The target was the ribosomal processing cysteine protease Prp from Clostridia.

Target sequence: MHFIIWSDDQGRIRGFELSGHAGYADSGQDIVCAGVSALSIAACNGLEYFLSVAPKVQETDEHLTCELVGIPELELEKAQWILQTMTLGIEQIHSTYSQDYIFIDRRRWTPC

Starting antibody Fv, numbered sequentially along each chain: VH: QVQLQESGAGLVKPSETLSLTCGVAGGSMGGAFWSWIRQPPGKGLEWIGEIKTSGRTNYNPSLKSRVTISVDTSKSQFSLKLSSVTAADTAVYYCARRPGLVTRRRRTEYWGQGTLVTVSS VL: DIQMTQSPSILSASVGDRVTITCRASQSINIYLAWYQQKPGKAPTLVIYDASNLQSGVPSRFSGTESGTEFTLTISSLQPDDFATYYCQQRYYKVLTFGQGTKLEIK

In silico complex, binder last:
Amino acid sequence: MHFIIWSDDQGRIRGFELSGHAGYADSGQDIVCAGVSALSIAACNGLEYFLSVAPKVQETDEHLTCELVGIPELELEKAQWILQTMTLGIEQIHSTYSQDYIFIDRRRWTPC
Amino acid sequence: QVQLQESGAGLVKPSETLSLTCGVAGGSMGGAFWSWIRQPPGKGLEWIGEIKTSGRTNYNPSLKSRVTISVDTSKSQFSLKLSSVTAADTAVYYCARRPGLVTRRRRTEYWGQGTLVTVSS
Amino acid sequence: DIQMTQSPSILSASVGDRVTITCRASQSINIYLAWYQQKPGKAPTLVIYDASNLQSGVPSRFSGTESGTEFTLTISSLQPDDFATYYCQQRYYKVLTFGQGTKLEIK
């Protein structure tokens, strides 16, 4: 399972991407995949719930992307509370169960 | 499979309050937006508003001063009140379930069959 | 407020025709546009969500595309069951708005 976080020059999370294989290899990998997926989905739905505009989200069976596009500057801090909490949970899963089940990657977000 | 059914008075006098209830069967109410939409005879669809089980609402600004949407999860129901009605509020009223942005696999929407409410003396 | 403008208001076509219905947003709505089909006396049914994704159970002759603020519903080979009124709806802002509708009639 691969988790990518895009941050701007100020360290604010502007988007994330989750990819991985559908299917259950073993019980350890299943639990980790379920936890990361739940945190990612909750973050997307929380952004939709609390922000004035929807985040840009694309979802397939194997892939989830979420990007803050057109969000008012006033709401960027609210979005960080949601996204930083998601990231904290994923990092705790990564450190607790096995680094081999999740690859966490951090990249620079650039306006398209 | 979720089923929705509108109920309430089909005739309302001008200046009074239109009141409808949507009964929800075959599923829980969490994780979705519960919506009211109306359609005047021969005209287009107008979104009235929506509610989540947390109680948070969003309303059409043109109706906001007259609209209250509420939810009762213990009865699996949500309701619409529209105050100070006029003939312009005559319409078929629909309740609907709209899934959230991320649903994993399926984005199934469910609509009631609609109920005509006539505002007349 | 976001205005959703559909064109044409009425479209006459024959079975087998390729038809196109357009919906224009007054400002950016990202990809968050839905297409609904409504037959007389019935509730609307979802056809397309997120501009281009077919709803489960919708025939593959239906497709949606997006370019900027212009959204298009296409029926590649019109069937008798497709004569209905079509509405677009934006879901990007918390206040959802419908287009005024396009009536697709048999020629």

All structures and changes in binding described here were computed, and none was checked by experiment.

The first step, heavy F33L in CDR-H1, was predicted to diminish binding. Heavy Phe33 had rested against Glu48 in a target helix, whereas the leucine variant could not be placed reliably on the target. A flat aromatic ring may have covered the glutamate side chain better than a smaller, branched group. The starting design remained the baseline, the best design so far against which each new variant was judged.

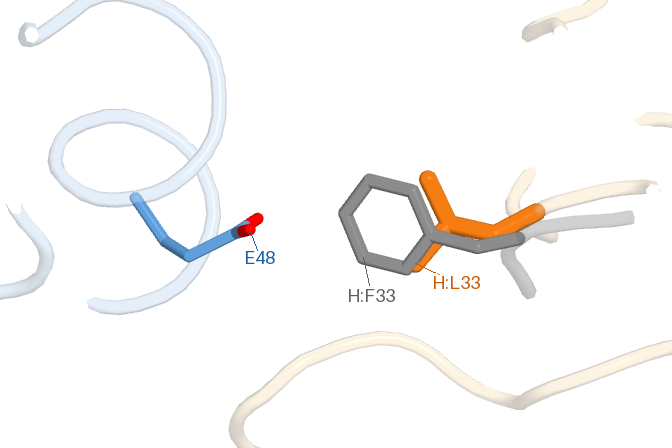
Heavy F33L beside target Glu48, with the old side chain in gray, the new one in orange and the target in blue. Dashes in these pictures mark polar contacts in a single prediction; some don't hold up in repeat predictions, and the text doesn't count them.

Heavy G100L, in CDR-H3, made the modelled interaction much stronger. The glycine had only grazed target Glu48, while the leucine packed against target Asn45, roughly a helical turn away. Glycine has no side chain to bury, so the gain plausibly came from filling unused space beside the helix, and perhaps from a less flexible loop. This variant became the baseline.

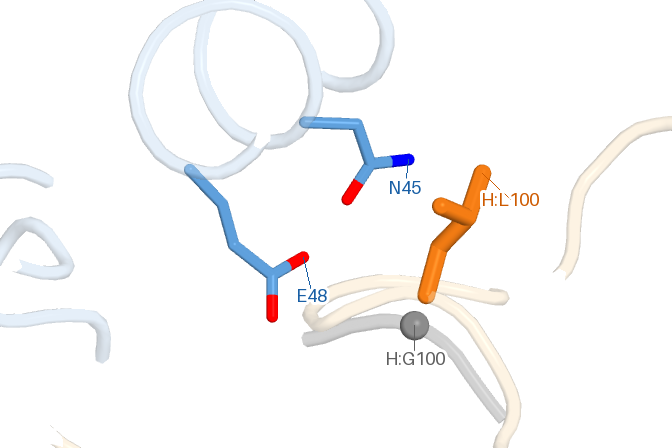
Heavy G100L with target Asn45 and Glu48.

With heavy V102W in the same loop, predicted binding fell sharply, and the mutation was dropped. Valine had packed against target Ile41 and Cys44. Tryptophan kept the Ile41 contact and the backbone hydrogen bond to target Asn45, but lost Cys44. Although heavy Leu100 now reached target Tyr49, heavy Ser54 lost its hydrogen bond to that residue, heavy Arg56 left target Phe50, and heavy Leu101 left target Pro55. Such scattered losses suggested that the bulky indole had shifted the antibody's seating.

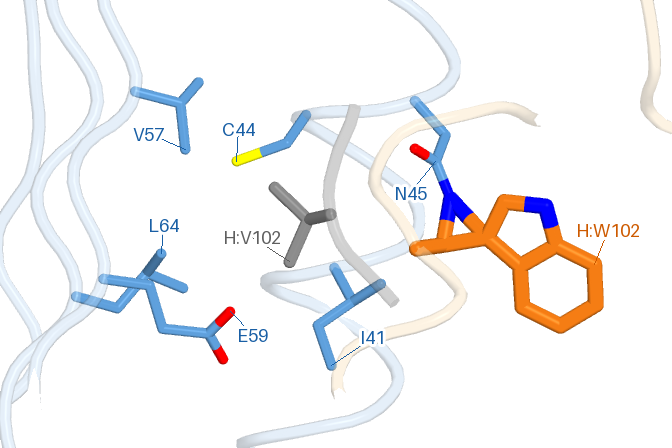
Heavy V102W among target Ile41, Cys44, Asn45 and Val57.

Light Y32V, in CDR-L1, left the modelled interaction about as strong as before. Tyrosine had lain along target Ala54, Pro55 and Lys56 and hydrogen-bonded to the backbone of target Pro55 and Val57. Valine retained only Ala54, and light Lys94 also lost a backbone hydrogen bond with target Ser52. The contacts did not explain why these losses cost so little. The baseline kept its tyrosine.

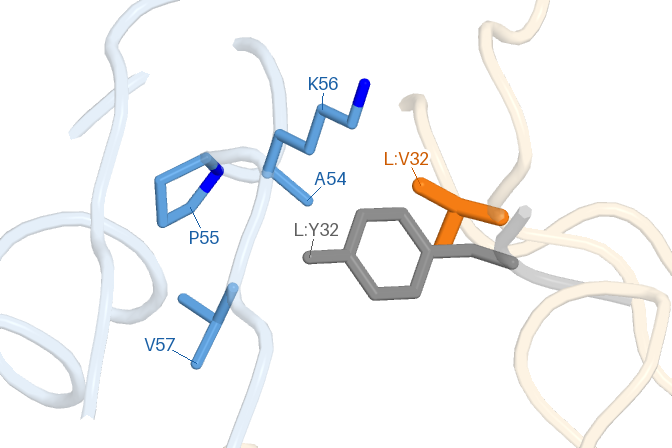
Light Y32V alongside target Ala54, Pro55, Lys56 and Val57.

Heavy F33Y was predicted to boost binding. Tyrosine preserved the ring's packing against target Glu48 and added a hydrogen bond to it. A phenolic hydroxyl is a good donor to a carboxylate, and together with the leucine result, this suggested that the site rewarded an aromatic ring and had room for a polar tip. The mutation joined heavy G100L in the baseline.

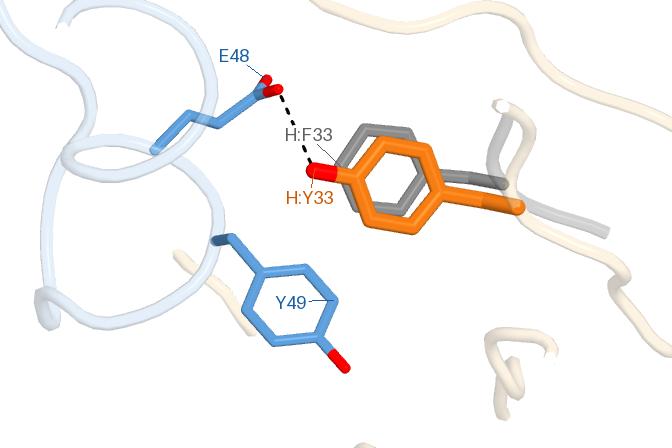
Heavy F33Y with target Glu48 and Tyr49.

The next step, heavy Y33R + heavy L101G, made the modelled interaction much weaker and was not kept. It removed the ring at target Glu48 along with a CDR-H3 leucine that had nestled among target Glu48, Pro55 and Val57. No dependable bound arrangement emerged, so there was no evidence that arginine paired with the glutamate. Lost packing was a likely cause, though the effects of the two mutations could not be separated.

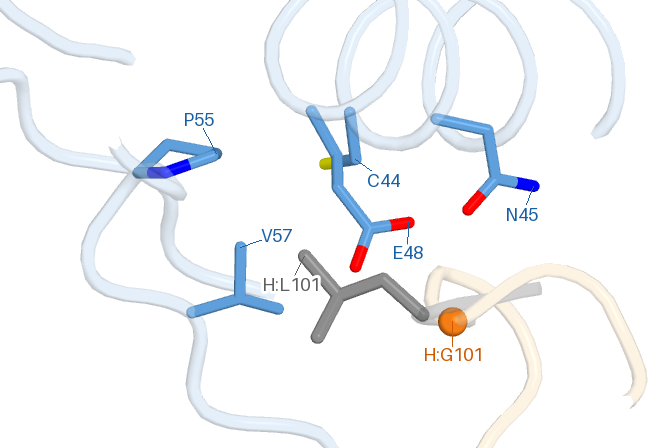
Heavy L101G, overlaid on the earlier design's pose, with target Asn45, Glu48, Pro55 and Val57.

Heavy Y33E + heavy S54D was predicted to diminish binding greatly. Heavy Tyr33 had hydrogen-bonded to target Glu48, and heavy Ser54 in CDR-H2 to target Tyr49, but both acidic replacements merely brushed Tyr49. Negative charge near Glu48 probably added repulsion to the loss of those bonds. A new hydrogen bond from light Lys94 to the target Glu48 backbone did not compensate, and the baseline stood.

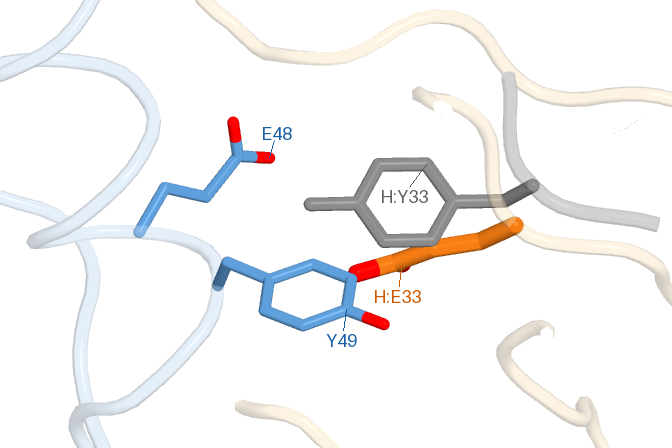
Heavy Y33E near target Glu48 and Tyr49.

After heavy T103V in CDR-H3, the computed interaction was far weaker, so threonine stayed. Both side chains only skimmed target Glu59, which explained little. Elsewhere, heavy Leu100 gained packing against target Glu48 and heavy Arg107 formed a salt bridge with target Glu59, but backbone hydrogen bonds vanished between heavy Leu101 and target Asn45 and between light Tyr92 and target Ala54. Since threonine and valine are similar in shape, the hydroxyl may have helped to position the loop.

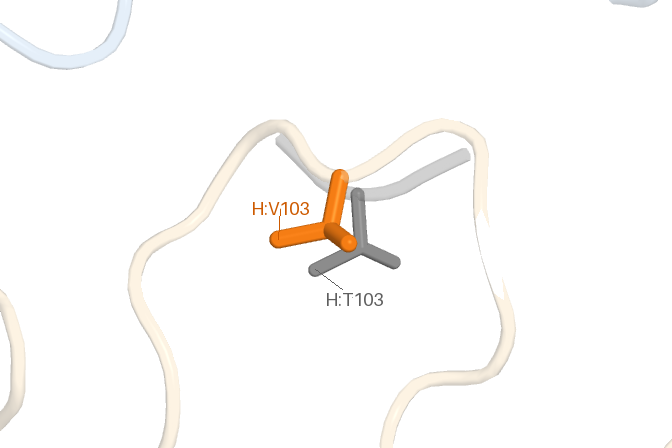
Heavy T103V, with no target residue near enough to be drawn.

Heavy R98Y weakened the modelled interaction and was set aside. This CDR-H3 arginine had formed a salt bridge with target Glu48, while the neutral tyrosine found no lasting contact. Light Lys94 again picked up a hydrogen bond to the backbone of that glutamate, which was apparently no substitute for pairing with its charged side chain.

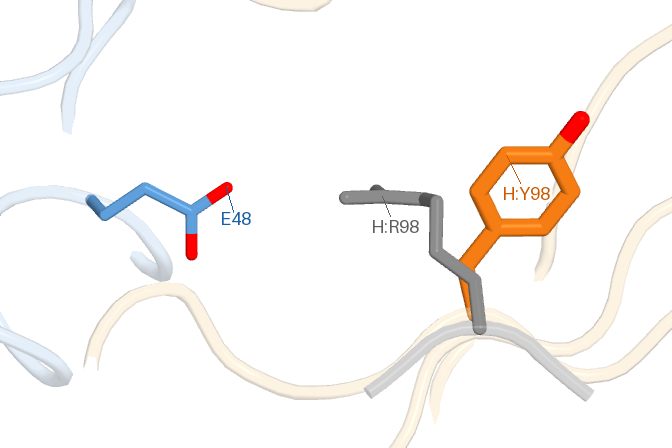
Heavy R98Y beside target Glu48.

Heavy L101W brought a large drop in predicted binding and was also discarded. Leucine had fitted between Glu48 on the target helix and target Pro55 and Val57, while its backbone hydrogen-bonded to target Asn45 and Glu48. The tryptophan variant had no trustworthy placement, so its contacts were unknown. The indole was probably too large for a space that suited leucine.

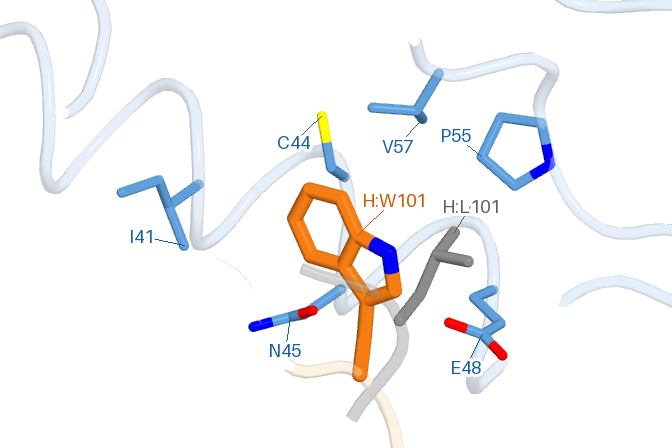
Heavy L101W among target Asn45, Glu48, Pro55 and Val57.

The combination heavy S54R + heavy R98Y was predicted to diminish binding, leaving the baseline unchanged. The salt bridge to target Glu48 disappeared again, and the new heavy Arg54 only grazed target Tyr49, where serine had made a hydrogen bond. Heavy Lys52 and light Lys94 gained bonds to the target backbone at Tyr49 and Glu48, respectively. Restoring a positive charge in another loop did not appear to replace the one lost beside the glutamate.

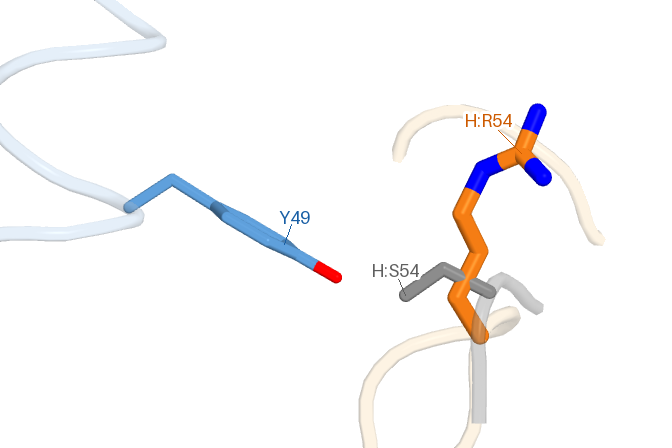
Heavy S54R next to target Tyr49.

With light Y92L in CDR-L3, the modelled interaction became much weaker. Tyrosine had packed against target Val53 and Ala54, paired backbone to backbone with Ala54, and hydrogen-bonded to the target Val69 backbone. Leucine held none of these. Despite some new contacts elsewhere, heavy Ser54 lost its bond to target Tyr49, and heavy Leu101 lost its bond to target Asn45 and its packing against target Pro55. The tyrosine seemed to brace the wider interface, and it was retained.

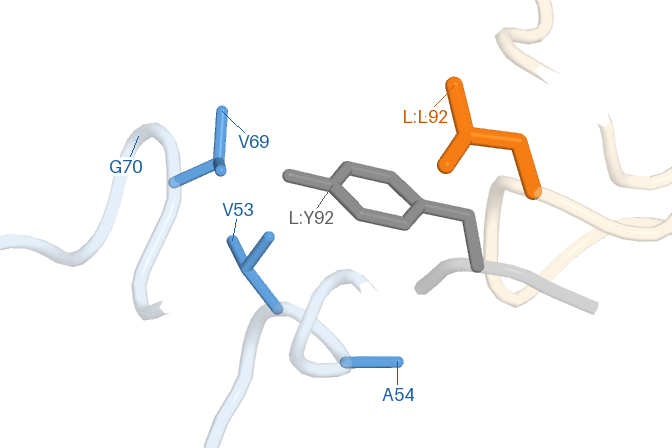
Light Y92L with target Val53, Ala54, Val69 and Gly70.

Heavy K52R + heavy R98N lowered predicted binding and was not carried forward. Heavy Arg52 in CDR-H2 lay against target Tyr49 just as lysine had, but the short, neutral heavy Asn98 made no persistent contact. The missing salt bridge to target Glu48 was the likelier cause, in keeping with heavy R98Y, although this pair did not isolate it.

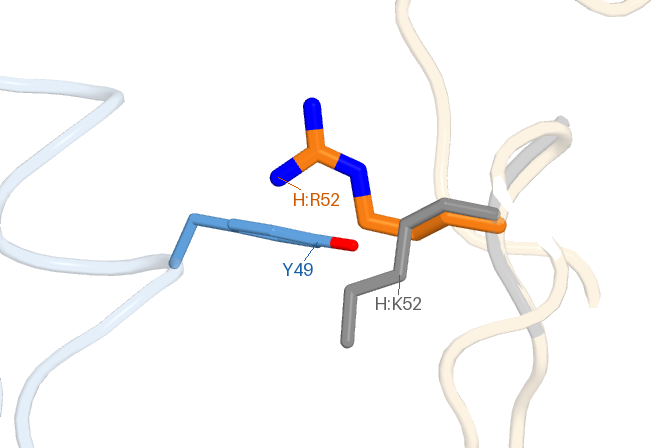
Heavy K52R beside target Tyr49.

The modelled interaction got weaker with heavy P99G + heavy R104G, both in CDR-H3, and neither was adopted. Heavy position 99 had no sustained target contact before or after. Heavy position 104 traded arginine's packing against target Ile41 for a backbone hydrogen bond to target Glu59. Arginine's long aliphatic stem can cover hydrophobic surface, so exposing Ile41 may have mattered, as may the looseness that glycines bring to a loop.

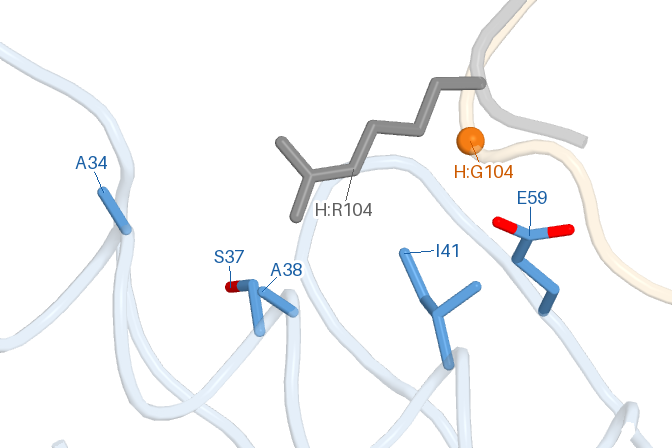
Heavy R104G with target Ser37, Ala38, Ile41 and Glu59.

Heavy L100T made no appreciable difference to predicted binding. Threonine still packed against target Asn45 and also hydrogen-bonded to it, perhaps offsetting its smaller nonpolar surface. This suggested that the earlier gain over glycine came from having a side chain against the asparagine, whether or not it was strongly hydrophobic. Leucine remained in the baseline.

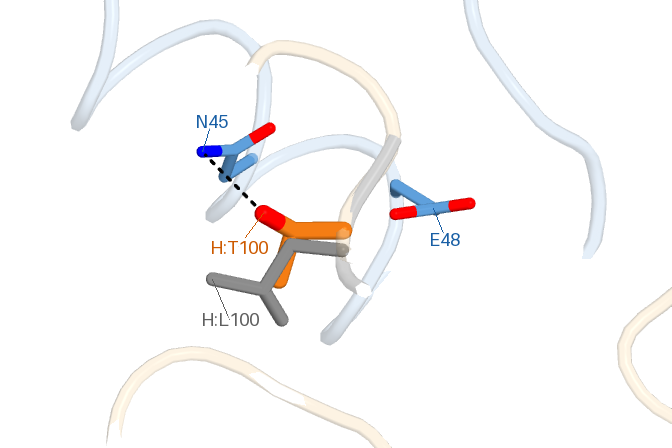
Heavy L100T with target Asn45 and Glu48.

Heavy L101I + light K94L was predicted to diminish binding severely and was rejected. In the baseline, heavy Leu101 sat among target Glu48, Pro55 and Val57, while light Lys94 in CDR-L3 lay against target Leu51 and Ser52 and hydrogen-bonded to the target Phe50 backbone. The variant could not be positioned with confidence. Isoleucine branches closer to the backbone than leucine, and leucine lacks lysine's hydrogen-bonding amine, so either mutation could have been responsible.

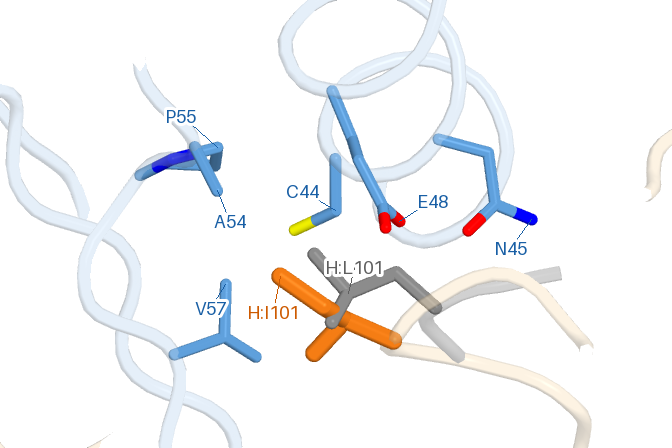
Heavy L101I among target Asn45, Glu48, Pro55 and Val57.

Heavy K52Y + light Y93S was predicted to boost binding greatly, and the pair entered the baseline. Heavy Tyr52 packed against target Tyr49 as lysine had, but offered it an aromatic surface. Light Ser93 in CDR-L3 only brushed target Ser52 and Val53, where tyrosine had packed against Val53. Heavy Arg56 gained a hydrogen bond to the target Tyr49 backbone, while heavy Tyr33 lost its bond to target Glu48. Better ring packing, relief of crowding at the light chain, or both could have explained the gain, as neither mutation was tried alone.

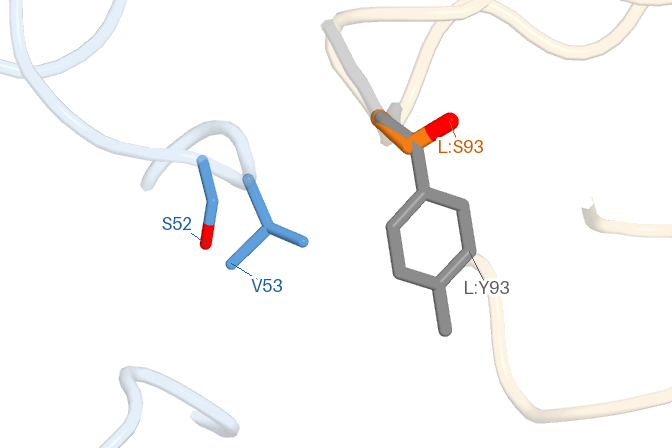
Light Y93S beside target Ser52 and Val53.

With heavy R56K + heavy R105G, the modelled interaction was essentially unchanged, and the baseline was kept. Heavy Lys56 in CDR-H2 preserved both the packing against target Tyr49 and the bond to its backbone, though it no longer reached target Phe50. Heavy position 105 had no steady partner as either arginine or glycine. Neither that side chain nor the Phe50 contact appeared essential.

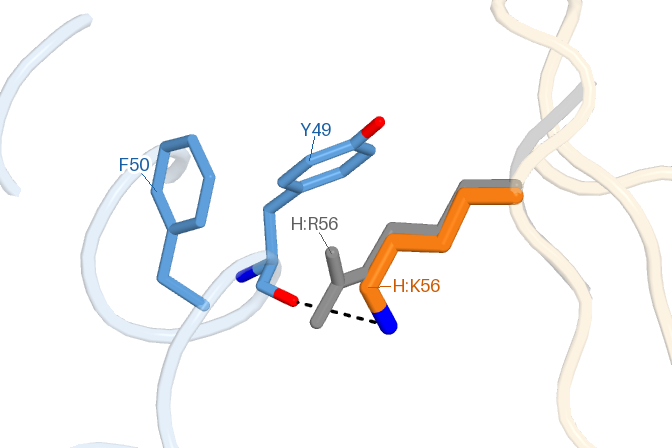
Heavy R56K with target Tyr49 and Phe50.

The best design overall carried heavy F33Y + heavy K52Y + heavy G100L + light Y93S. It had a confidently modelled interface and was predicted to bind much more strongly than the starting antibody.

Its sequence was: VH: QVQLQESGAGLVKPSETLSLTCGVAGGSMGGAYWSWIRQPPGKGLEWIGEIYTSGRTNYNPSLKSRVTISVDTSKSQFSLKLSSVTAADTAVYYCARRPLLVTRRRRTEYWGQGTLVTVSS VL: DIQMTQSPSILSASVGDRVTITCRASQSINIYLAWYQQKPGKAPTLVIYDASNLQSGVPSRFSGTESGTEFTLTISSLQPDDFATYYCQQRYSKVLTFGQGTKLEIK

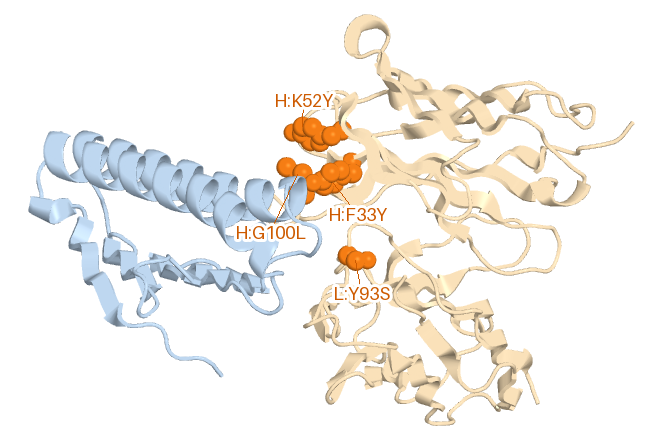
The whole final complex, with the target in pale blue, the antibody in pale orange and the side chains that differ from the start as orange spheres.

Taken together, the predictions favored a binder that covered the target's helical face from Ile41 to Tyr49 and the adjoining stretch through Val57. Target Glu48 was best served by an arginine at heavy 98 and an aromatic ring, preferably tyrosine, at heavy 33. Along the helix, the models preferred moderately sized side chains: leucine or threonine at heavy 100, leucine at heavy 101 and valine at heavy 102, supported by heavy Thr103 and possibly heavy Arg104. Around target Tyr49, they favored a hydrogen-bonding serine at heavy 54 and accepted arginine or lysine at heavy 56, while tyrosine at heavy 52 was favored in combination with serine at light 93. The target loop was held by light Tyr92 and probably light Lys94, whereas light 32 tolerated a smaller residue.

The predictions argued against tryptophan at heavy 101 or 102, acidic residues placed together at heavy 33 and 54, and leucine in place of the rings at heavy 33 or light 92. Variants that put glycine at heavy 101, or at heavy 99 and 104, also fared poorly in the models, as did every variant that gave up the salt bridge to target Glu48.